Engineer: The site is a largely greasy, helical patch with polar groups at its rim, so a binder must cover hydrocarbon without stranding charges. The target is an alkyl sulfatase C-terminal domain-containing protein from Planctomycetota, possibly just one domain of it: MASPAPADFTAILARMIALIDTKLSPVQREKLATAMPSIQWEFPDVDTKLCLAASNDALRVAEPVDHPPFVVRMARSTLEDAAFGRRSLGAAFLAGRIHVRGMNPLRLREFIMLVDPLLESYREAYLESASPPSAPVS

The starting nanobody, numbered sequentially along its chain, is: QVQLVEYGGGSVQAGGYLRLSCVASGSISSFLVIGWYRQAPGKERELVASILLNIIPNYADSVKGRFTISRDNAKNTVYLQMNSLKPEDTAVYYCAAVMFSSSSSSYWGQGTQVTVSS

The two are predicted to dock like this:
């Protein structure tokens, strides 16, 4: 499986957000919108930041800020290992590969219940981006 | 600052059972993740079981169906129930945790020996 180029990572994340929006029931959408804090995701190894926020019962991307109140920080490979089932989230936390700041336990528990659909959507977005462009049929 | 102390190690015959306890000096509801590692002589330390956010357990394939991780928040204690023990389960078992307040640091207990004889 080929790894996409670093510039593709932001596109994969944007596609992940679009894909999860199509996968949730109305009940799950409301829970996502009401339970999810604005969280800044930081990937220092690929110099990428993404702010995820809920707005009007949809998950959306917002502008990253310098001093975000809630941060999740990891390497791109850590996200991909989780998405492809190579390492559980619990193992990644215990190995010091995921850092969280600012969240209280109740907020994070509400978010973590939605993480599996996010990881599935990331995996799908990744696989879409790793496929070569369609060639014209001869 | 959190201290973790393991209890309940000992010697049993194959097919037996033990229950390990990990007692924390702080509230275990403050842990992002807590789990059990083991290390046999000459081998790398391996994750045996963990609980993420007090909700999501995970187990190594070698112990699935035999070991159960659980917790008692009132006693600040995490348990590892080990059933159908095999000689290959012989190891020092360590409790480890990561706190919500500092997800970059893990805390470790001193370990407790489990020995399973055939």
């Amino acid at each position: 499986m080929a790894s996409p180029a670093p510039a593709d990572f932001t596109a994969i994340l944007a596609r992940m957000i679009a894909l999860i929006d199509t996968k949730l029931s109305p009940v799950q959408r409301e829970k996502l919108a009401t339970a999810m804090p604005s969280i800044q995701w930081e990937f220092p190894d690929v110099d990428t930041k993404l702010c995820l926020a809920a707005s009007n019962d949809a998950l959306r991307v917002a502008e990253p800020v310098d001093h975000p109140p809630f941060v999740v920080r990891m390497a791109r490979s850590t996200l991909e290992d989780a998405a492809f089932g190579r390492r559980s989230l619990g193992a990644a936390f215990l190995a010091g590969r995921i850092h969280v700041r600012g969240m209280n336990p109740l907020r994070l528990r509400e978010f973590i219940m939605l993480v599996d659909p996010l990881l599935e959507s990331y995996r799908e977005a990744y696989l879409e981006s790793a496929s070569p462009p369609s060639a014209p049929v001869s | 600052q959190v201290q973790l102390v393991e209890y309940g190690g000992g010697s049993v015959q194959a097919g037996g059972y033990l229950r390990l306890s990990c007692v924390a000096s702080g509230s275990i509801s403050s842990f992002l993740v807590i789990g059990w590692y083991r290390q046999a002589p000459g081998k790398e330390r391996e994750l045996v079981a963990s609980i993420l956010l007090n909700i999501i357990p995970n187990y190594a394939d070698s112990v699935k169906g035999r070991f159960t991780i659980s917790r008692d928040n009132a006693k600040n204690t995490v348990y590892l129930q080990m059933n159908s023990l095999k000689p290959e389960d012989t190891a020092v078992y360590y409790c480890a945790a990561v706190m919500f307040s500092s997800s970059s640091s893990s805390y470790w207990g001193q370990g407790t020996q489990v020995t399973v004889s055939s």

Analyst: Every structure and outcome here is computed for the interface, not measured.

Engineer: What does V33F do? The binder's Val33, in CDR1, sits against the target's Gly90, Phe93 and Leu94.

Analyst: Predicted binding is reduced, and the variant has no reliable pose. A ring probably needs more room than this helix face allows.

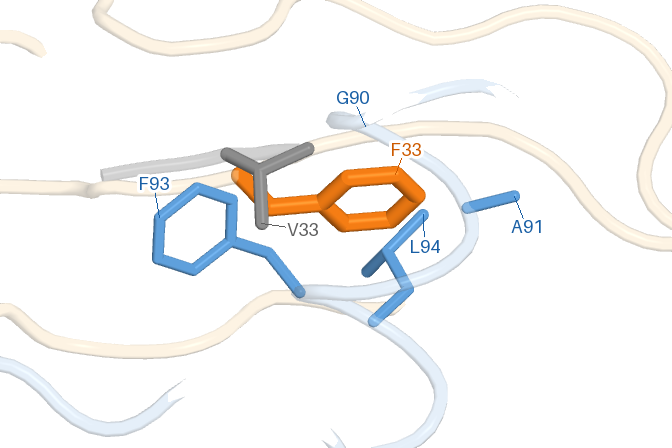
V33F overlaid on the earlier pose near Gly90, Ala91, Phe93 and Leu94, with the old side chain gray, the new one orange and target residues blue. Throughout, dashed lines are the polar contacts of just the one model drawn; the text goes by what most predictions agree on, which may be fewer bonds.

Engineer: What about L52N with S104H? Leu52 in CDR2 contacts the target's Leu89 and Phe93, while Ser104 in CDR3 grazes its His99.

Analyst: The modelled interaction gets weaker, with no dependable placement. An amide may suit those oily neighbours poorly, but the two changes cannot be separated.

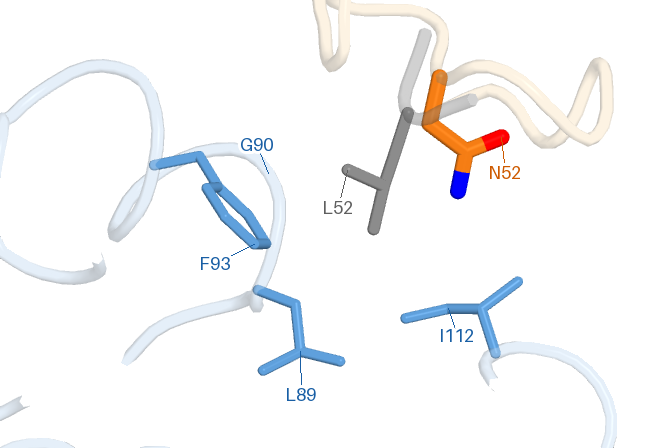
L52N overlaid on the earlier pose, with target Leu89, Gly90, Phe93 and Ile112.

Engineer: And F100S? The binder's Phe100, in CDR3, rests on the target's Pro105 and Leu108.

Analyst: Predicted affinity decreases, and the pose is uncertain. Serine presumably leaves that nonpolar surface uncovered.

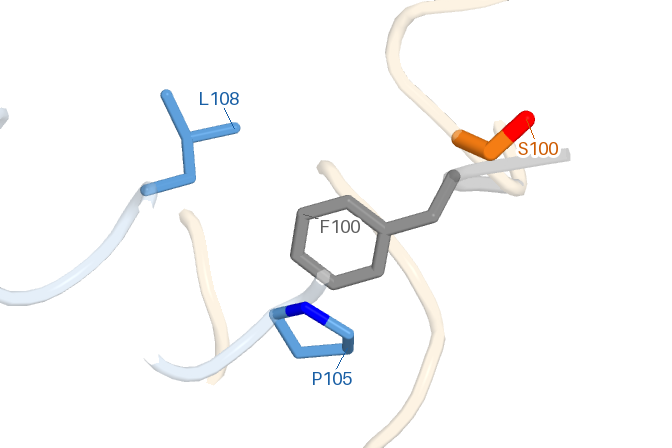
F100S overlaid on the earlier pose, with target Pro105 and Leu108.

Engineer: How does L32S fare? Leu32 in CDR1 leans on the target's Phe93.

Analyst: It is predicted to be damaging. No trustworthy pose emerges, but a small hydroxyl group is likely a poor substitute for hydrocarbon against that ring.

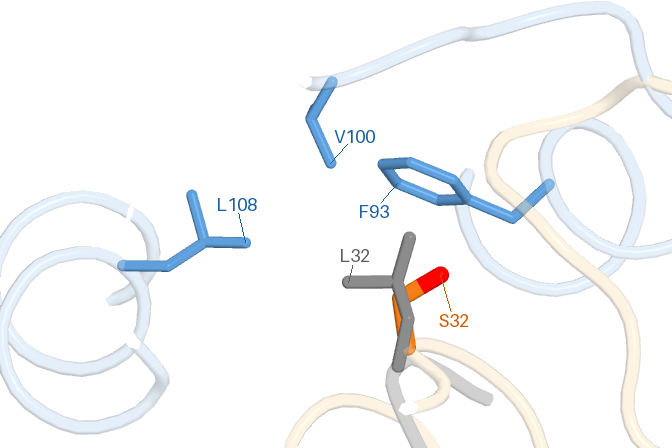
L32S overlaid on the earlier pose, with target Phe93, Val100 and Leu108.

Engineer: Take N54T with F100G. Asn54 in CDR2 only brushes the target's Arg109, and Phe100 covers its Pro105 and Leu108.

Analyst: Predicted binding is reduced, with no settled pose. Losing the ring would fit the serine result, though the threonine may contribute. The starting design remains the running best.

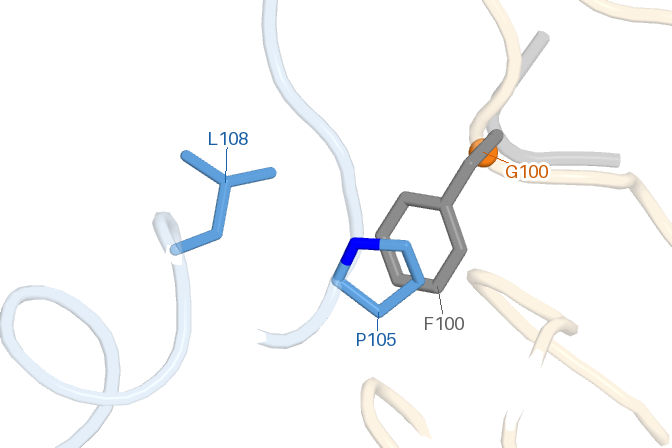
F100G, with target Pro105 and Leu108.

Engineer: What happens with L53D? Leu53 in CDR2 touches the target's Leu108 and Ile112, and has a backbone hydrogen bond with its Arg109.

Analyst: Predicted affinity increases, making this the running best. Asp53 keeps both nonpolar contacts, lies against Arg109 and forms a salt bridge with it in place of the backbone bond. That pairing may help, as may shedding leucine's bulk.

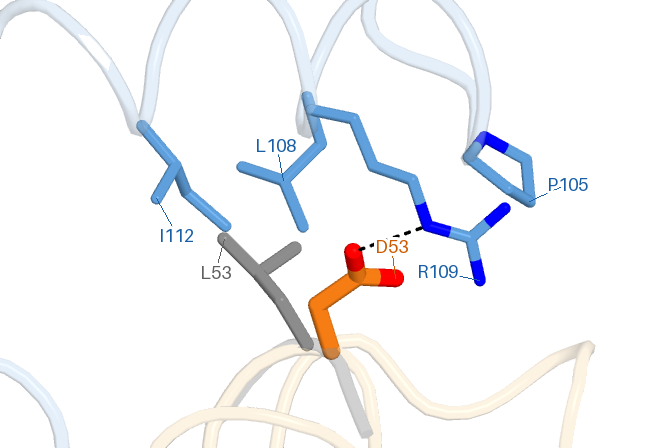
L53D, with target Pro105, Leu108, Arg109 and Ile112.

Engineer: What does F100I do on that background? Phe100 now contacts the target's Met103, Asn104, Pro105 and Leu108.

Analyst: The modelled interaction gets much weaker, and the binder cannot be placed reliably. Isoleucine is still nonpolar, so shape may matter in this setting, but there are no contacts to confirm that.

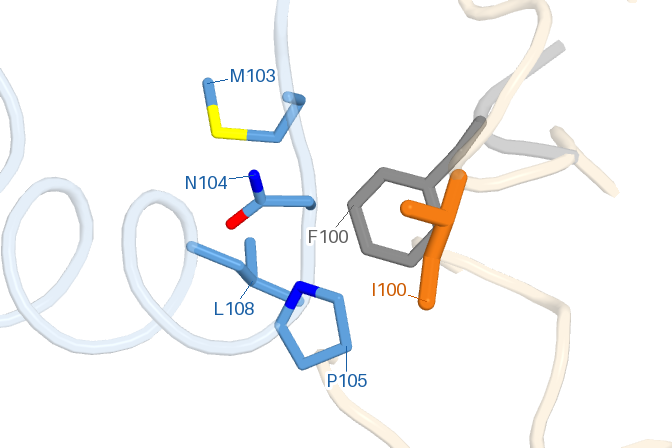
F100I, with target Met103, Asn104, Pro105 and Leu108.

Engineer: And F100E, replacing the same ring against the same residues?

Analyst: Predicted affinity decreases sharply, again without a credible pose. A carboxylate would probably give up water here with no positive partner to compensate.

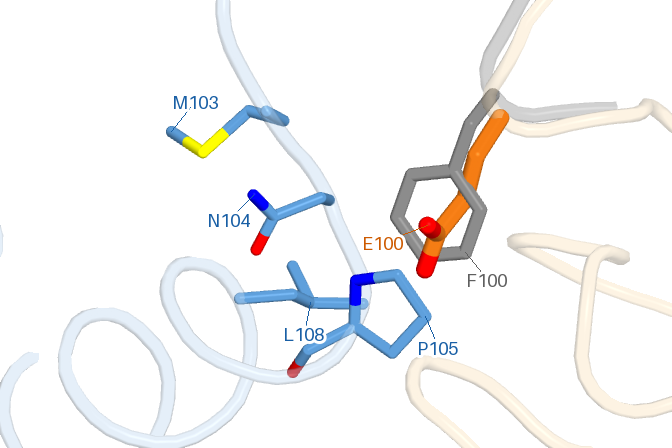
F100E overlaid on the earlier pose, with target Met103, Asn104, Pro105 and Leu108.

Engineer: How about L32I with N58D? In the running best, Leu32 touches the target's Phe93 and Leu108, and Asn58 in CDR2 rests against its Ser88.

Analyst: Predicted binding is improved, and both changes carry forward. Ile32 keeps the same partners. Asp58 adds a hydrogen bond to Ser88, which Asn58 makes in the starting design but not after L53D. A carboxylate accepts such bonds well, though neither change can be credited alone.

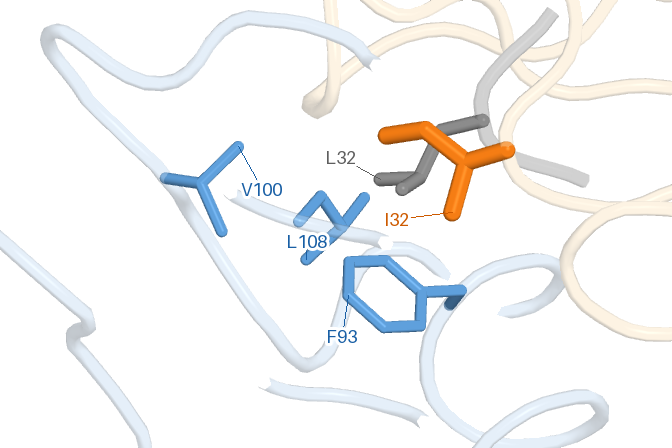
L32I, with target Phe93, Val100 and Leu108.

Engineer: What about G35E? The binder's Gly35, in CDR1, just reaches the target's Leu94.

Analyst: It is predicted to be severely damaging, and no firm pose results. Glutamate likely forces both bulk and charge into a tight space beside that leucine.

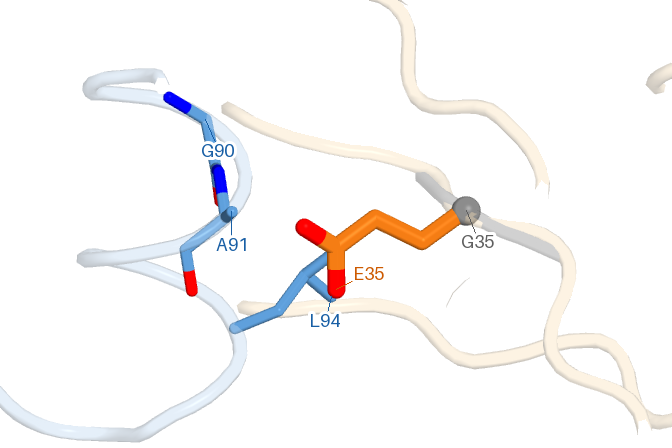
G35E overlaid on the earlier pose, with target Gly90, Ala91 and Leu94.

Engineer: And S29Q? Ser29 in CDR1 skims the target's Arg109.

Analyst: Predicted binding is essentially unchanged, so the running best keeps serine. Gln29 skims the target's Pro105 instead, suggesting a peripheral position that contributes little.

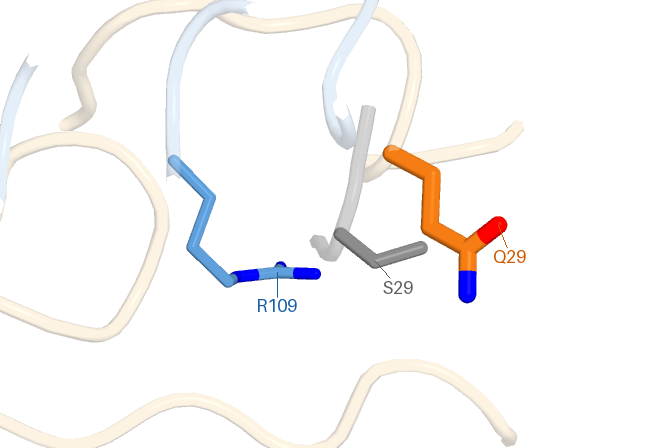
S29Q, with target Arg109.

Engineer: What does D58W do? Asp58 touches and hydrogen-bonds to the target's Ser88.

Analyst: The modelled interaction gets weaker. Trp58 still touches Ser88 but loses the hydrogen bond, and its larger surface finds no new partner to make up for it.

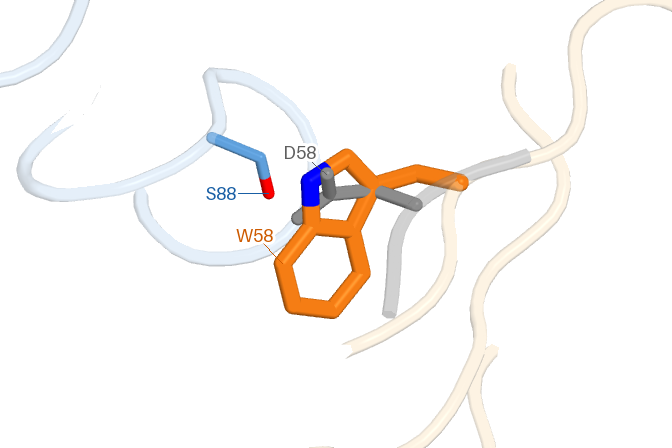
D58W, with target Ser88.

Engineer: Consider D58Q with V98Y. Asp58 has that Ser88 bond, and Val98 in CDR3 meets the target's Leu94.

Analyst: Predicted binding is greatly reduced, leaving the pose unresolved. Tyrosine may crowd Leu94, glutamine may miss the serine, or both.

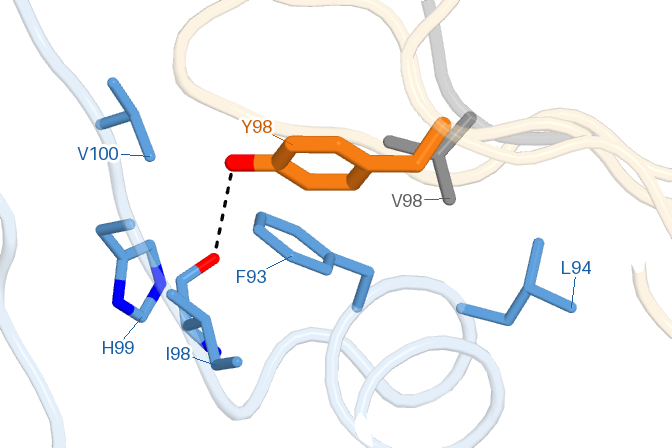
V98Y, with target Phe93, Leu94, Ile98, His99 and Val100.

Engineer: What about F100I with Ile32 and Asp58 in place? Here Phe100 contacts the target's Asn104, Pro105 and Leu108.

Analyst: This time it is predicted to be advantageous, and it joins the running best. Ile100 keeps those contacts and also reaches the target's Met103. Phenylalanine reaches Met103 too in the earlier background, so the contacts do not explain the reversal. Ile32 shares Leu108 with this position and might alter the fit.

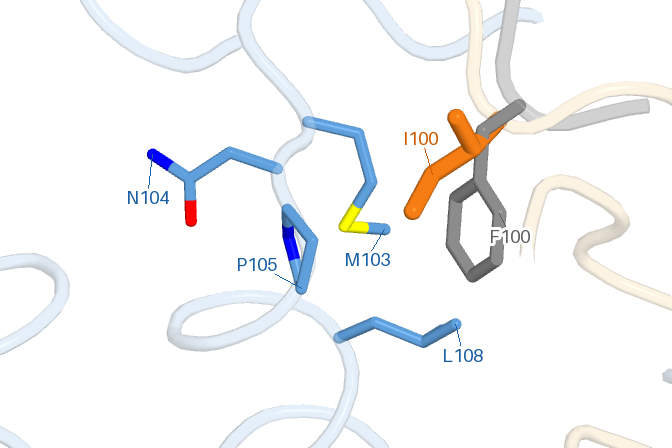
F100I, with target Met103, Asn104, Pro105 and Leu108.

Engineer: And D53G? Asp53 now touches the target's Leu108 and Ile112, without the Arg109 salt bridge.

Analyst: Predicted affinity increases, and the change is kept. Gly53 only grazes Ile112, while the binder's Leu52 gains a contact with the target's Gly90. Removing an unpaired charge and freeing the backbone may let CDR2 settle closer.

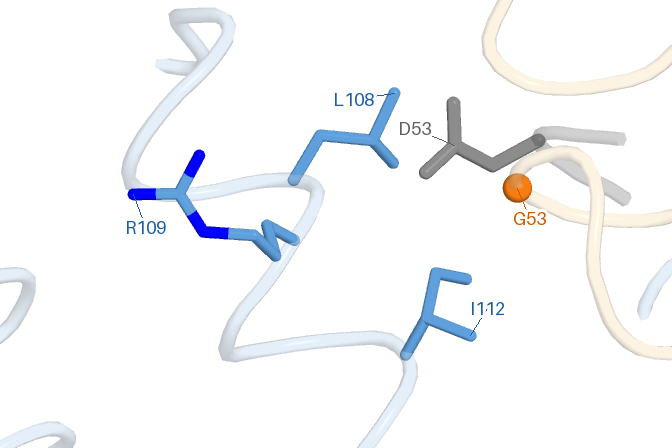
D53G, with target Leu108, Arg109 and Ile112.

Engineer: Which design is best overall?

Analyst: That last variant, carrying L32I, L53G, N58D and F100I relative to the start. Its predicted binding is greatly improved, and its modelled interface is confident: QVQLVEYGGGSVQAGGYLRLSCVASGSISSFIVIGWYRQAPGKERELVASILGNIIPDYADSVKGRFTISRDNAKNTVYLQMNSLKPEDTAVYYCAAVMISSSSSSYWGQGTQVTVSS

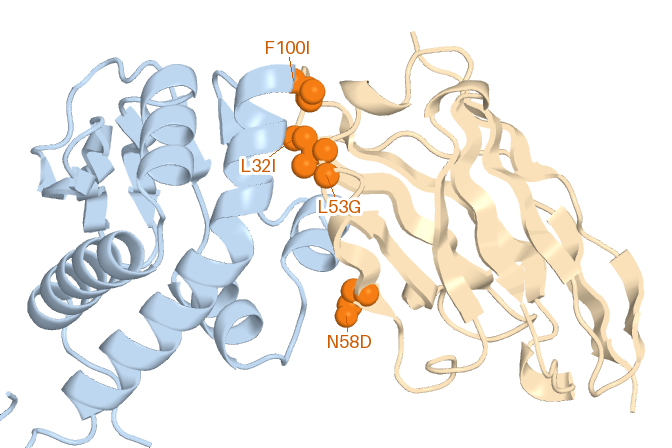
The final complex, with the target pale blue, the binder pale orange and side chains that differ from the start as orange spheres.

Engineer: So what does this target want from a binder?

Analyst: The predictions favor a close nonpolar fit. The binder's Ile32, Val33 and Leu52 cover the target's Phe93, while Val33, Val98 and framework Tyr37 and Leu47 surround its Leu94. The binder's Leu52, Ile55 and Ile56 meet the target's Ile112. Position 100 needs a sizeable hydrophobic side chain against the target's Pro105 and Leu108, with isoleucine or phenylalanine preferred depending on the background.

At the rim, the binder's Asp58 hydrogen-bonds to the target's Ser88, and its Ser103 to the backbone of the target's Val100. Glycine does best of the residues tried at binder position 53, so the Arg109 salt bridge appears dispensable.

The predictions argue against serine at binder positions 32 or 100, glutamate at 35 or 100, and large rings at 33 or 58. Asparagine at 52 and tyrosine at 98 are also suspect, though each appears only alongside another change.